Mutations in a nanobody directed at a bacterial cytidine deaminase

The nanobody covered a patch of bacterial cytidine deaminase formed by the amino terminus, several strands and the neighboring loops, where hydrophobic side chains lay beside charged ones. All structures and binding effects described here were predicted by computation, and none was measured.

Target sequence: MNLAELVNIARQAQTQAYAPYSGFRVGAALLGRDGTVFTGVNVENASYGLSICAERNAVFKAVTAGEREFVALAITSSGSGYVYPCGACLQVLAEFSPHIQVIVTDESDNNRVYDLSELLPQVFTWSGKQNSPSGGL

Starting binder sequence: QVQLVESGGGLVQPGGSLRLSCAASRSISDRFSVGWYRQAPGKERESVASHAGKVFTIYADSVKGRFTISRDNAKNTVYLQMNSLKPEDTAVYYCTTERLSSREESWGQGTQVTVSS

Modelled complex:
Amino acid sequence: MNLAELVNIARQAQTQAYAPYSGFRVGAALLGRDGTVFTGVNVENASYGLSICAERNAVFKAVTAGEREFVALAITSSGSGYVYPCGACLQVLAEFSPHIQVIVTDESDNNRVYDLSELLPQVFTWSGKQNSPSGGL
Amino acid sequence: QVQLVESGGGLVQPGGSLRLSCAASRSISDRFSVGWYRQAPGKERESVASHAGKVFTIYADSVKGRFTISRDNAKNTVYLQMNSLKPEDTAVYYCTTERLSSREESWGQGTQVTVSS
Repeated sequence: MNLAELVNIARQAQTQAYAPYSGFRVGAALLGRDGTVFTGVNVENASYGLSICAERNAVFKAVTAGEREFVALAITSSGSGYVYPCGACLQVLAEFSPHIQVIVTDESDNNRVYDLSELLPQVFTWSGKQNSPSGGL
Repeated sequence: QVQLVESGGGLVQPGGSLRLSCAASRSISDRFSVGWYRQAPGKERESVASHAGKVFTIYADSVKGRFTISRDNAKNTVYLQMNSLKPEDTAVYYCTTERLSSREESWGQGTQVTVSS
């Protein structure tokens, strides 16, 4: 699996986006550790806060199928220029694969590649033990 | 904790080739991404090549077509084949691993590659 193949899968998925309110369609292709690809598209809701991004839909599909380790994510859009994941989507990705390679594209098949930590350098984490005032005794 | 030891660096003429090796202290299966970074004097460290999961690879644009990352899981070894070397490839090269499910990463001590004109 190479970068161009993953981007193409995301672009094909994009045609299924449900974006009647904005007209902005996003496709995602999430590559699991074993080589399985999980697609996602944005799904808008009239109550805009209930809309789900393509990246999170792909992650949720993958987790439902039993895959929780991800190596790369390609993102495409109907817009011009490069479109980046929002902070919420980056946070969801970081839960499972904090060093996933994020591939963003423009309308001409140019791409840029980032380690997720370059896009979200200070991830919110639960301290694992609990929210102790003394910092994890 | 994975310990990494690089080897194969040295001095080479422009247009020459080198093969870097990185021995890991334990299995670095498809649950790890593996990669090579480099740092030239006075510059920021940059990614050169990475390999993740079973099949996914990425190269920096400056090395595409000249460098090849590979791994031998039986030997717990990662390789960087460097062909058509240029003076601008002169740097300390670091082998890295990162566990896909965490932020746990490991770095080697680095190996010097010098391409002298």

Residues were numbered sequentially along each chain, without an antibody numbering scheme. Each variant was made from, and compared with, the best design so far, called the working design.

Variant 1. The binder carrying isoleucine 58 to lysine and leucine 100 to isoleucine was predicted to lose affinity. Ile58, in CDR2, had packed against target Gln101 and Val113, and Leu100, in CDR3, against target Arg33 and Val71. The variant could not be placed reliably, so neither mutation could be singled out.

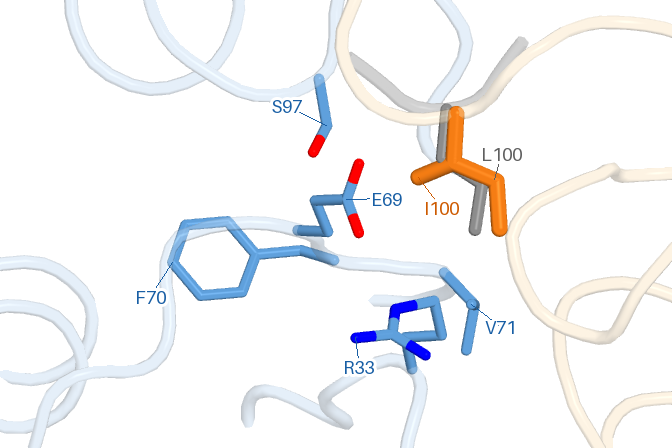
Leucine 100 to isoleucine, overlaid on the earlier pose near target Arg33 and Val71, with the old side chain gray, the new one orange and target residues blue. The close-ups each come from a single predicted structure, whose polar contacts are dashed; the text follows the consensus of the predictions, so the two can differ.

Variant 2. With phenylalanine 56 to glutamine and glutamate 105 to arginine, the binder was expected to grip the target less well. Phe56, in CDR2, had rested on target Met1, Asn2, Leu3, Leu31 and Ala72, whereas Glu105, in CDR3, only grazed target His99. Removing an aromatic ring from a largely hydrophobic patch was a plausible cause, but the mutations were not separated and the new pose was uncertain.

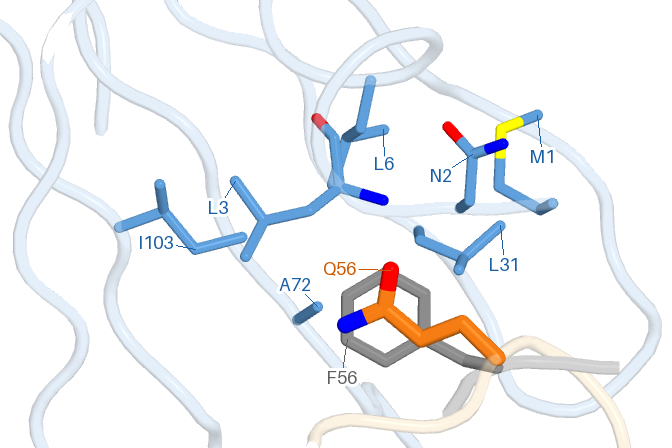
Phenylalanine 56 to glutamine, overlaid on the earlier pose near target Met1, Leu3, Leu31 and Ala72.

Variant 3. After serine 101 to arginine, the complex was predicted to form less readily. Binder Ser101, in CDR3, had lain against target Glu69. Arginine might have paired with that acid, but no dependable pose emerged, and the loss went unexplained.

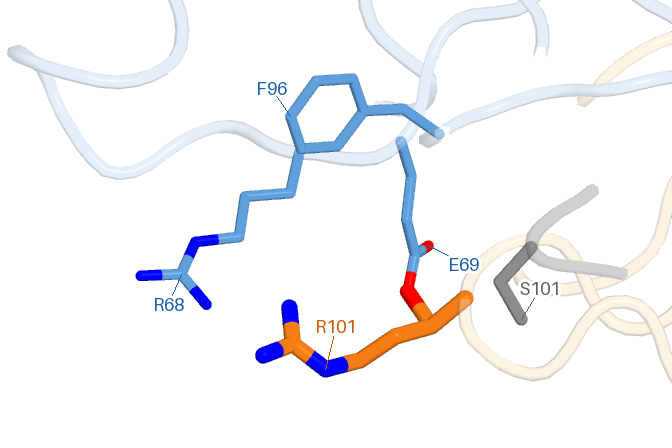
Serine 101 to arginine, with target Arg68, Glu69 and Phe96.

Variant 4. Arginine 31 to serine weakened the modelled interface. Binder Arg31, in CDR1, had packed against target Arg33 despite their shared positive charge. That packing may have been worth more than the repulsion cost, although the serine's position was unresolved.

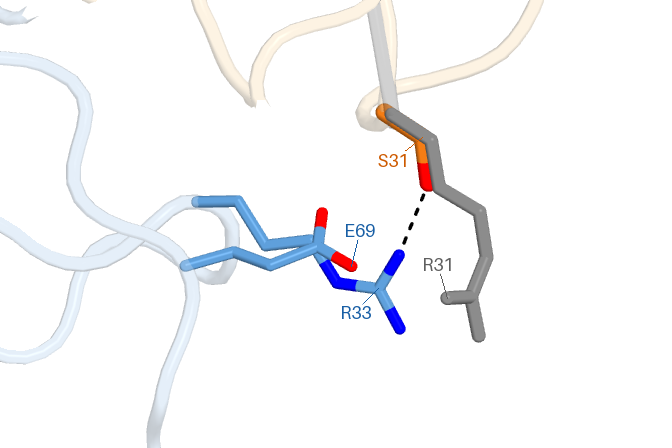
Arginine 31 to serine, with target Arg33 and Glu69.

Variant 5. For aspartate 30 to glutamate, the predicted call was worse. Binder Asp30, in CDR1, had packed on target Arg33 and formed a salt bridge with it. Glutamate kept the charge but added a methylene group, which may have spoiled the geometry, though no trustworthy pose was available to confirm this.

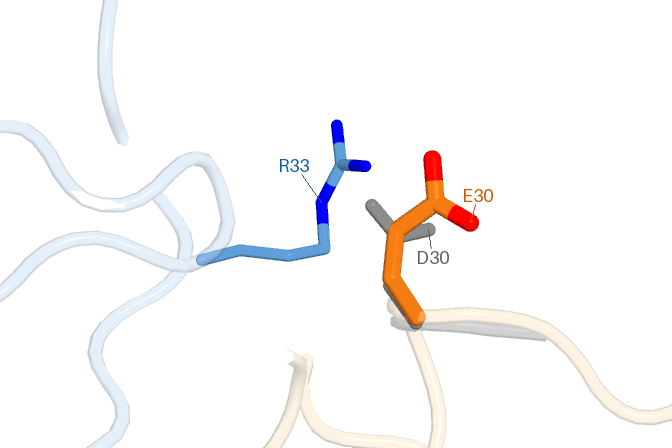
Aspartate 30 to glutamate, overlaid on the earlier pose beside target Arg33.

Variant 6. The computed affinity of the leucine 100 to phenylalanine variant came out behind that of the working design. The ring may have fitted poorly where the binder's leucine met target Arg33 and Val71, but its own contacts could not be established.

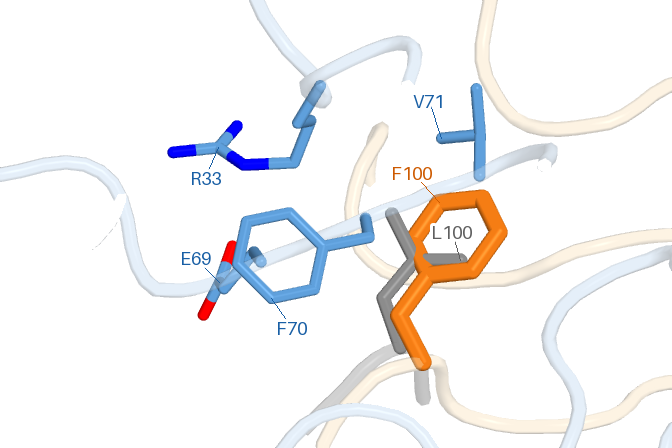
Leucine 100 to phenylalanine, with target Arg33, Glu69, Phe70 and Val71.

Variant 7. The binder carrying glycine 53 to arginine and glutamate 98 to aspartate lost predicted affinity. Gly53, in CDR2, had brushed target Arg33 and Val71. Glu98, in CDR3, had packed on and hydrogen-bonded to target His99 while lying near the like-charged target Asp115. The pose was unreliable, and the two effects could not be distinguished.

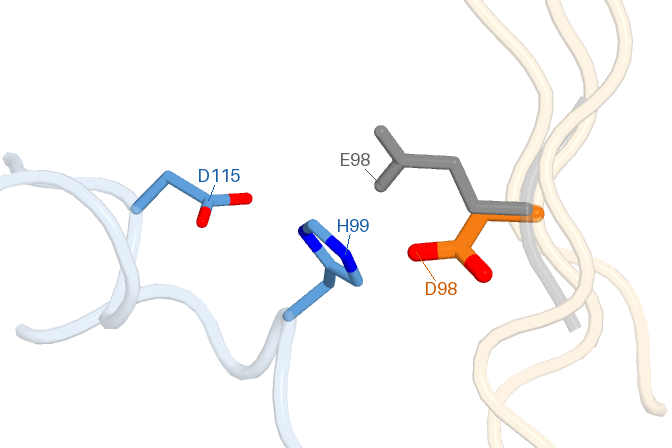
Glutamate 98 to aspartate, overlaid on the earlier pose near target His99 and Asp115.

Variant 8. With serine 101 to leucine and serine 102 to isoleucine, the binder was predicted to hold the target less firmly. In CDR3, Ser101 had contacted target Glu69, and Ser102 had lightly touched target Pro98 and His99. Larger hydrophobic groups may have suited this partly polar surface poorly, but the variant had no settled pose. The starting sequence remained the working design.

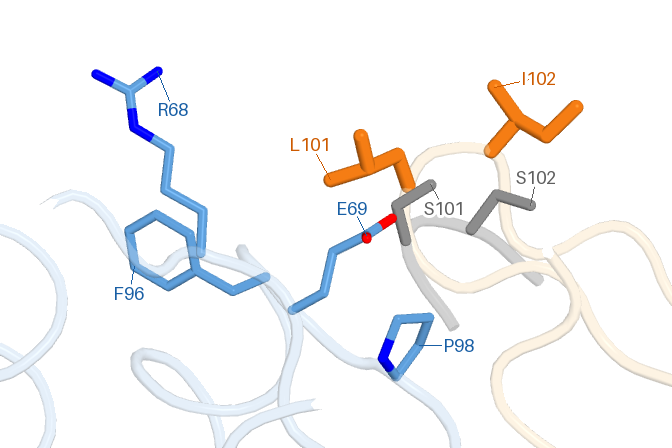
Serine 101 to leucine and serine 102 to isoleucine, with target Glu69, Phe96 and Pro98.

Variant 9. After glutamate 98 to arginine, the complex was predicted to form far more readily. The arginine gave up the hydrogen bond to target His99 but still packed against it, and it formed a salt bridge with target Asp115. Turning a repulsion into an attraction probably accounted for the gain. Elsewhere, the backbone of binder Arg103 acquired a hydrogen bond to target His99, while that residue's packing on target Val123 was lost. This variant became the working design.

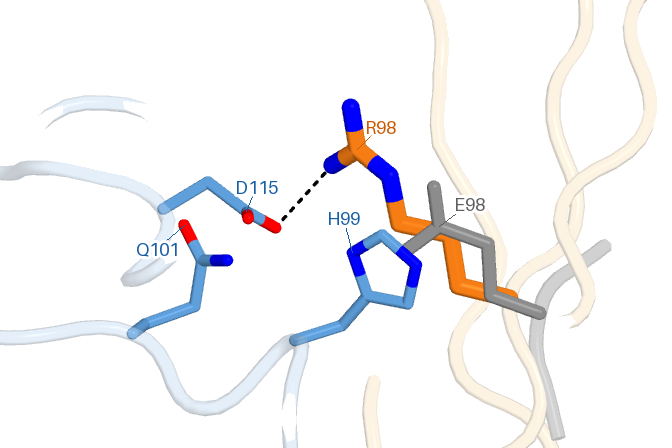
Glutamate 98 to arginine, with target His99, Gln101 and Asp115.

Variant 10. Arginine 99 to lysine left the modelled interface about as strong as before. Both side chains were positive, and at this CDR3 position each made only marginal contact with target His99, so little was presumably at stake. The mutation was not retained.

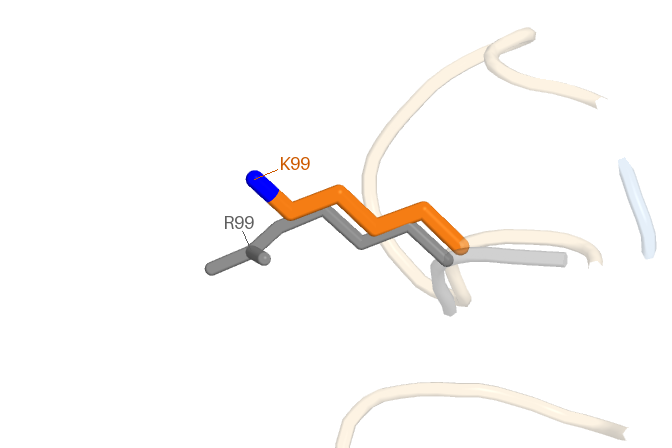
Arginine 99 to lysine, with no target residue close enough to be drawn.

Variant 11. For alanine 52 to proline together with arginine 103 to isoleucine, the predicted call was worse. Binder Pro52, in CDR2, kept the alanine's contact with target Val71 and added one with target Gln101. Binder Ile103, in CDR3, preserved both the packing on target Pro98 and the backbone hydrogen bond to target His99. The contacts therefore did not explain the loss.

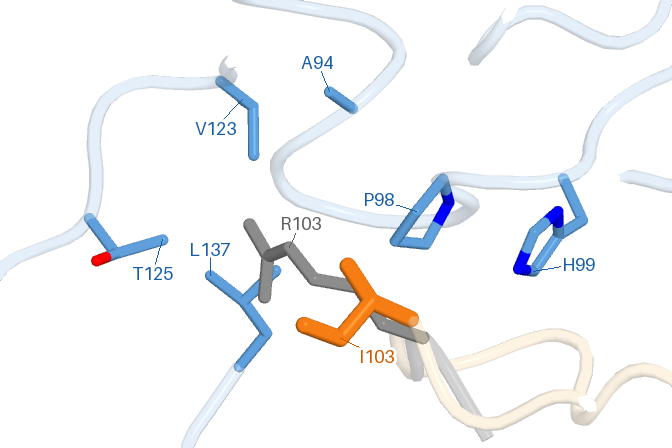
Arginine 103 to isoleucine, with target Pro98, His99 and Val123.

Variant 12. The computed affinity of the glycine 53 to lysine variant fell far behind that of the working design. Where the binder's glycine had only skimmed the surface, lysine hydrogen-bonded to the backbone of target Arg33 but also brought a positive charge close to that arginine. Repulsion probably outweighed the new bond, a reading consistent with variant 7, which had placed arginine here.

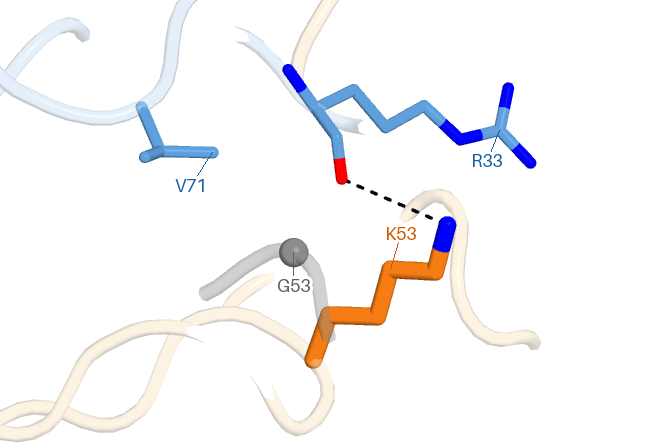
Glycine 53 to lysine, with target Arg33 and Val71.

Variant 13. The arginine 98 to tyrosine variant was predicted to lose affinity. The binder's tyrosine still packed on target His99 but could not form the salt bridge with target Asp115. Together with variant 9, this suggested that the position needed a positive charge as well as packing.

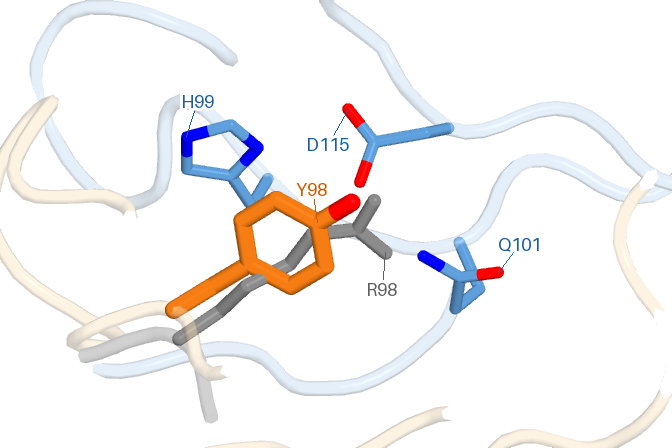
Arginine 98 to tyrosine, with target His99, Gln101 and Asp115.

Variant 14. With lysine 54 to alanine and valine 55 to glycine, both in CDR2, the binder was predicted to grip the target far better. In the working design, Lys54 had only grazed target Arg33, whereas Ala54 packed on target Leu31. Val55 had made slight contact with target Met1 and Gly35, and glycine kept only the former. Binder Leu100 no longer packed on target Val71. Removing a positive charge near target Arg33 and letting a trimmed loop settle on Leu31 may both have helped, but neither mutation was tested alone. Both were carried forward.

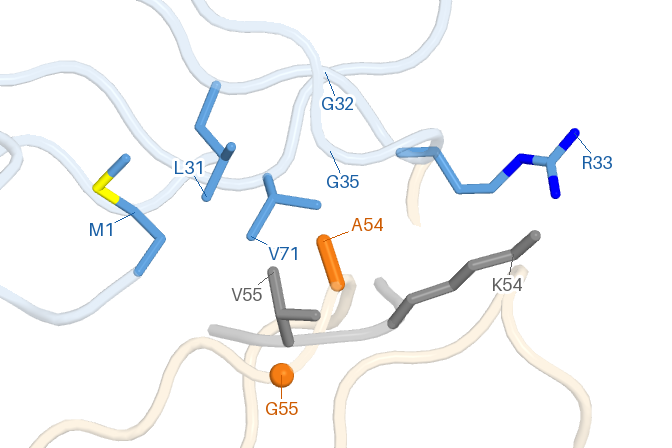
Lysine 54 to alanine and valine 55 to glycine, with target Met1, Leu31, Arg33 and Gly35.

Variant 15. After isoleucine 58 to threonine and leucine 100 to asparagine, the complex was predicted to form far less readily. Binder Thr58 kept target Val113 and exchanged target Gln101 for Leu3. Binder Asn100 lost the leucine's packing on target Arg33 and its backbone hydrogen bond to target Ser97, leaving only glancing contacts. Those losses offered a likely explanation, although the threonine may also have contributed.

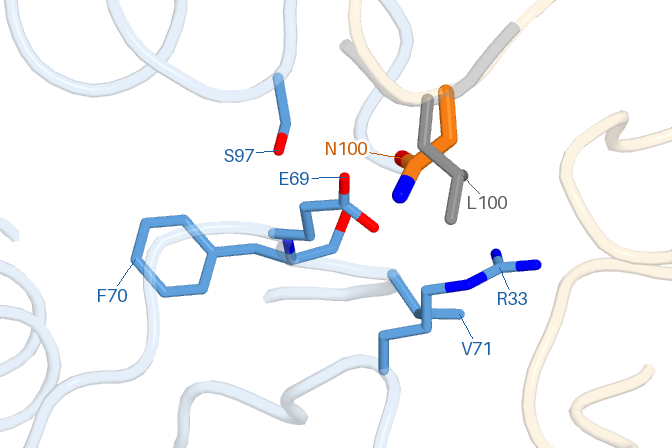
Leucine 100 to asparagine, with target Arg33, Glu69, Val71 and Ser97.

The best design overall was variant 14, which combined glutamate 98 to arginine, lysine 54 to alanine and valine 55 to glycine. Its interface was modelled with confidence, and its predicted binding far exceeded that of the starting design.

Final binder sequence: QVQLVESGGGLVQPGGSLRLSCAASRSISDRFSVGWYRQAPGKERESVASHAGAGFTIYADSVKGRFTISRDNAKNTVYLQMNSLKPEDTAVYYCTTRRLSSREESWGQGTQVTVSS

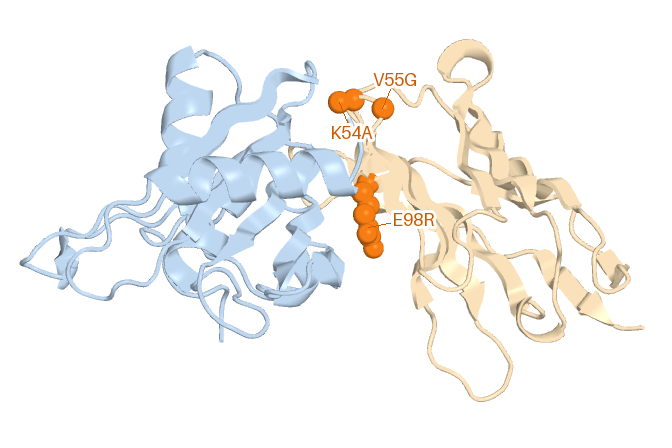
The whole final complex, with the target pale blue, the binder pale orange and the side chains that differ from the start as orange spheres.

For this target, the predictions favored a long, positive side chain at binder position 98, packed on target His99 and paired with target Asp115. In CDR2 they favored small residues at positions 53 to 55, with Ala54 against target Leu31. The aromatic Phe56 covered the target's hydrophobic patch around Leu3, Leu6, Leu31, Ala72 and Ile103, and the aliphatic Ile58 met target Gln101 and Val113, although neither was mutated alone. In CDR3, leucine was preferred at position 100, against target Arg33, and serine at 101, beside target Glu69, while binder Arg103 packed on target Pro98 and Val123. In CDR1, Asp30 and Arg31 were best left in place, and Arg31 formed a salt bridge with target Glu69 in the final model. The changes to avoid were an acidic or neutral replacement for the arginine at position 98, a positive charge at 53 beside target Arg33, larger side chains at 100 or 101, and, less certainly, polar replacements at 56, 58 and 100.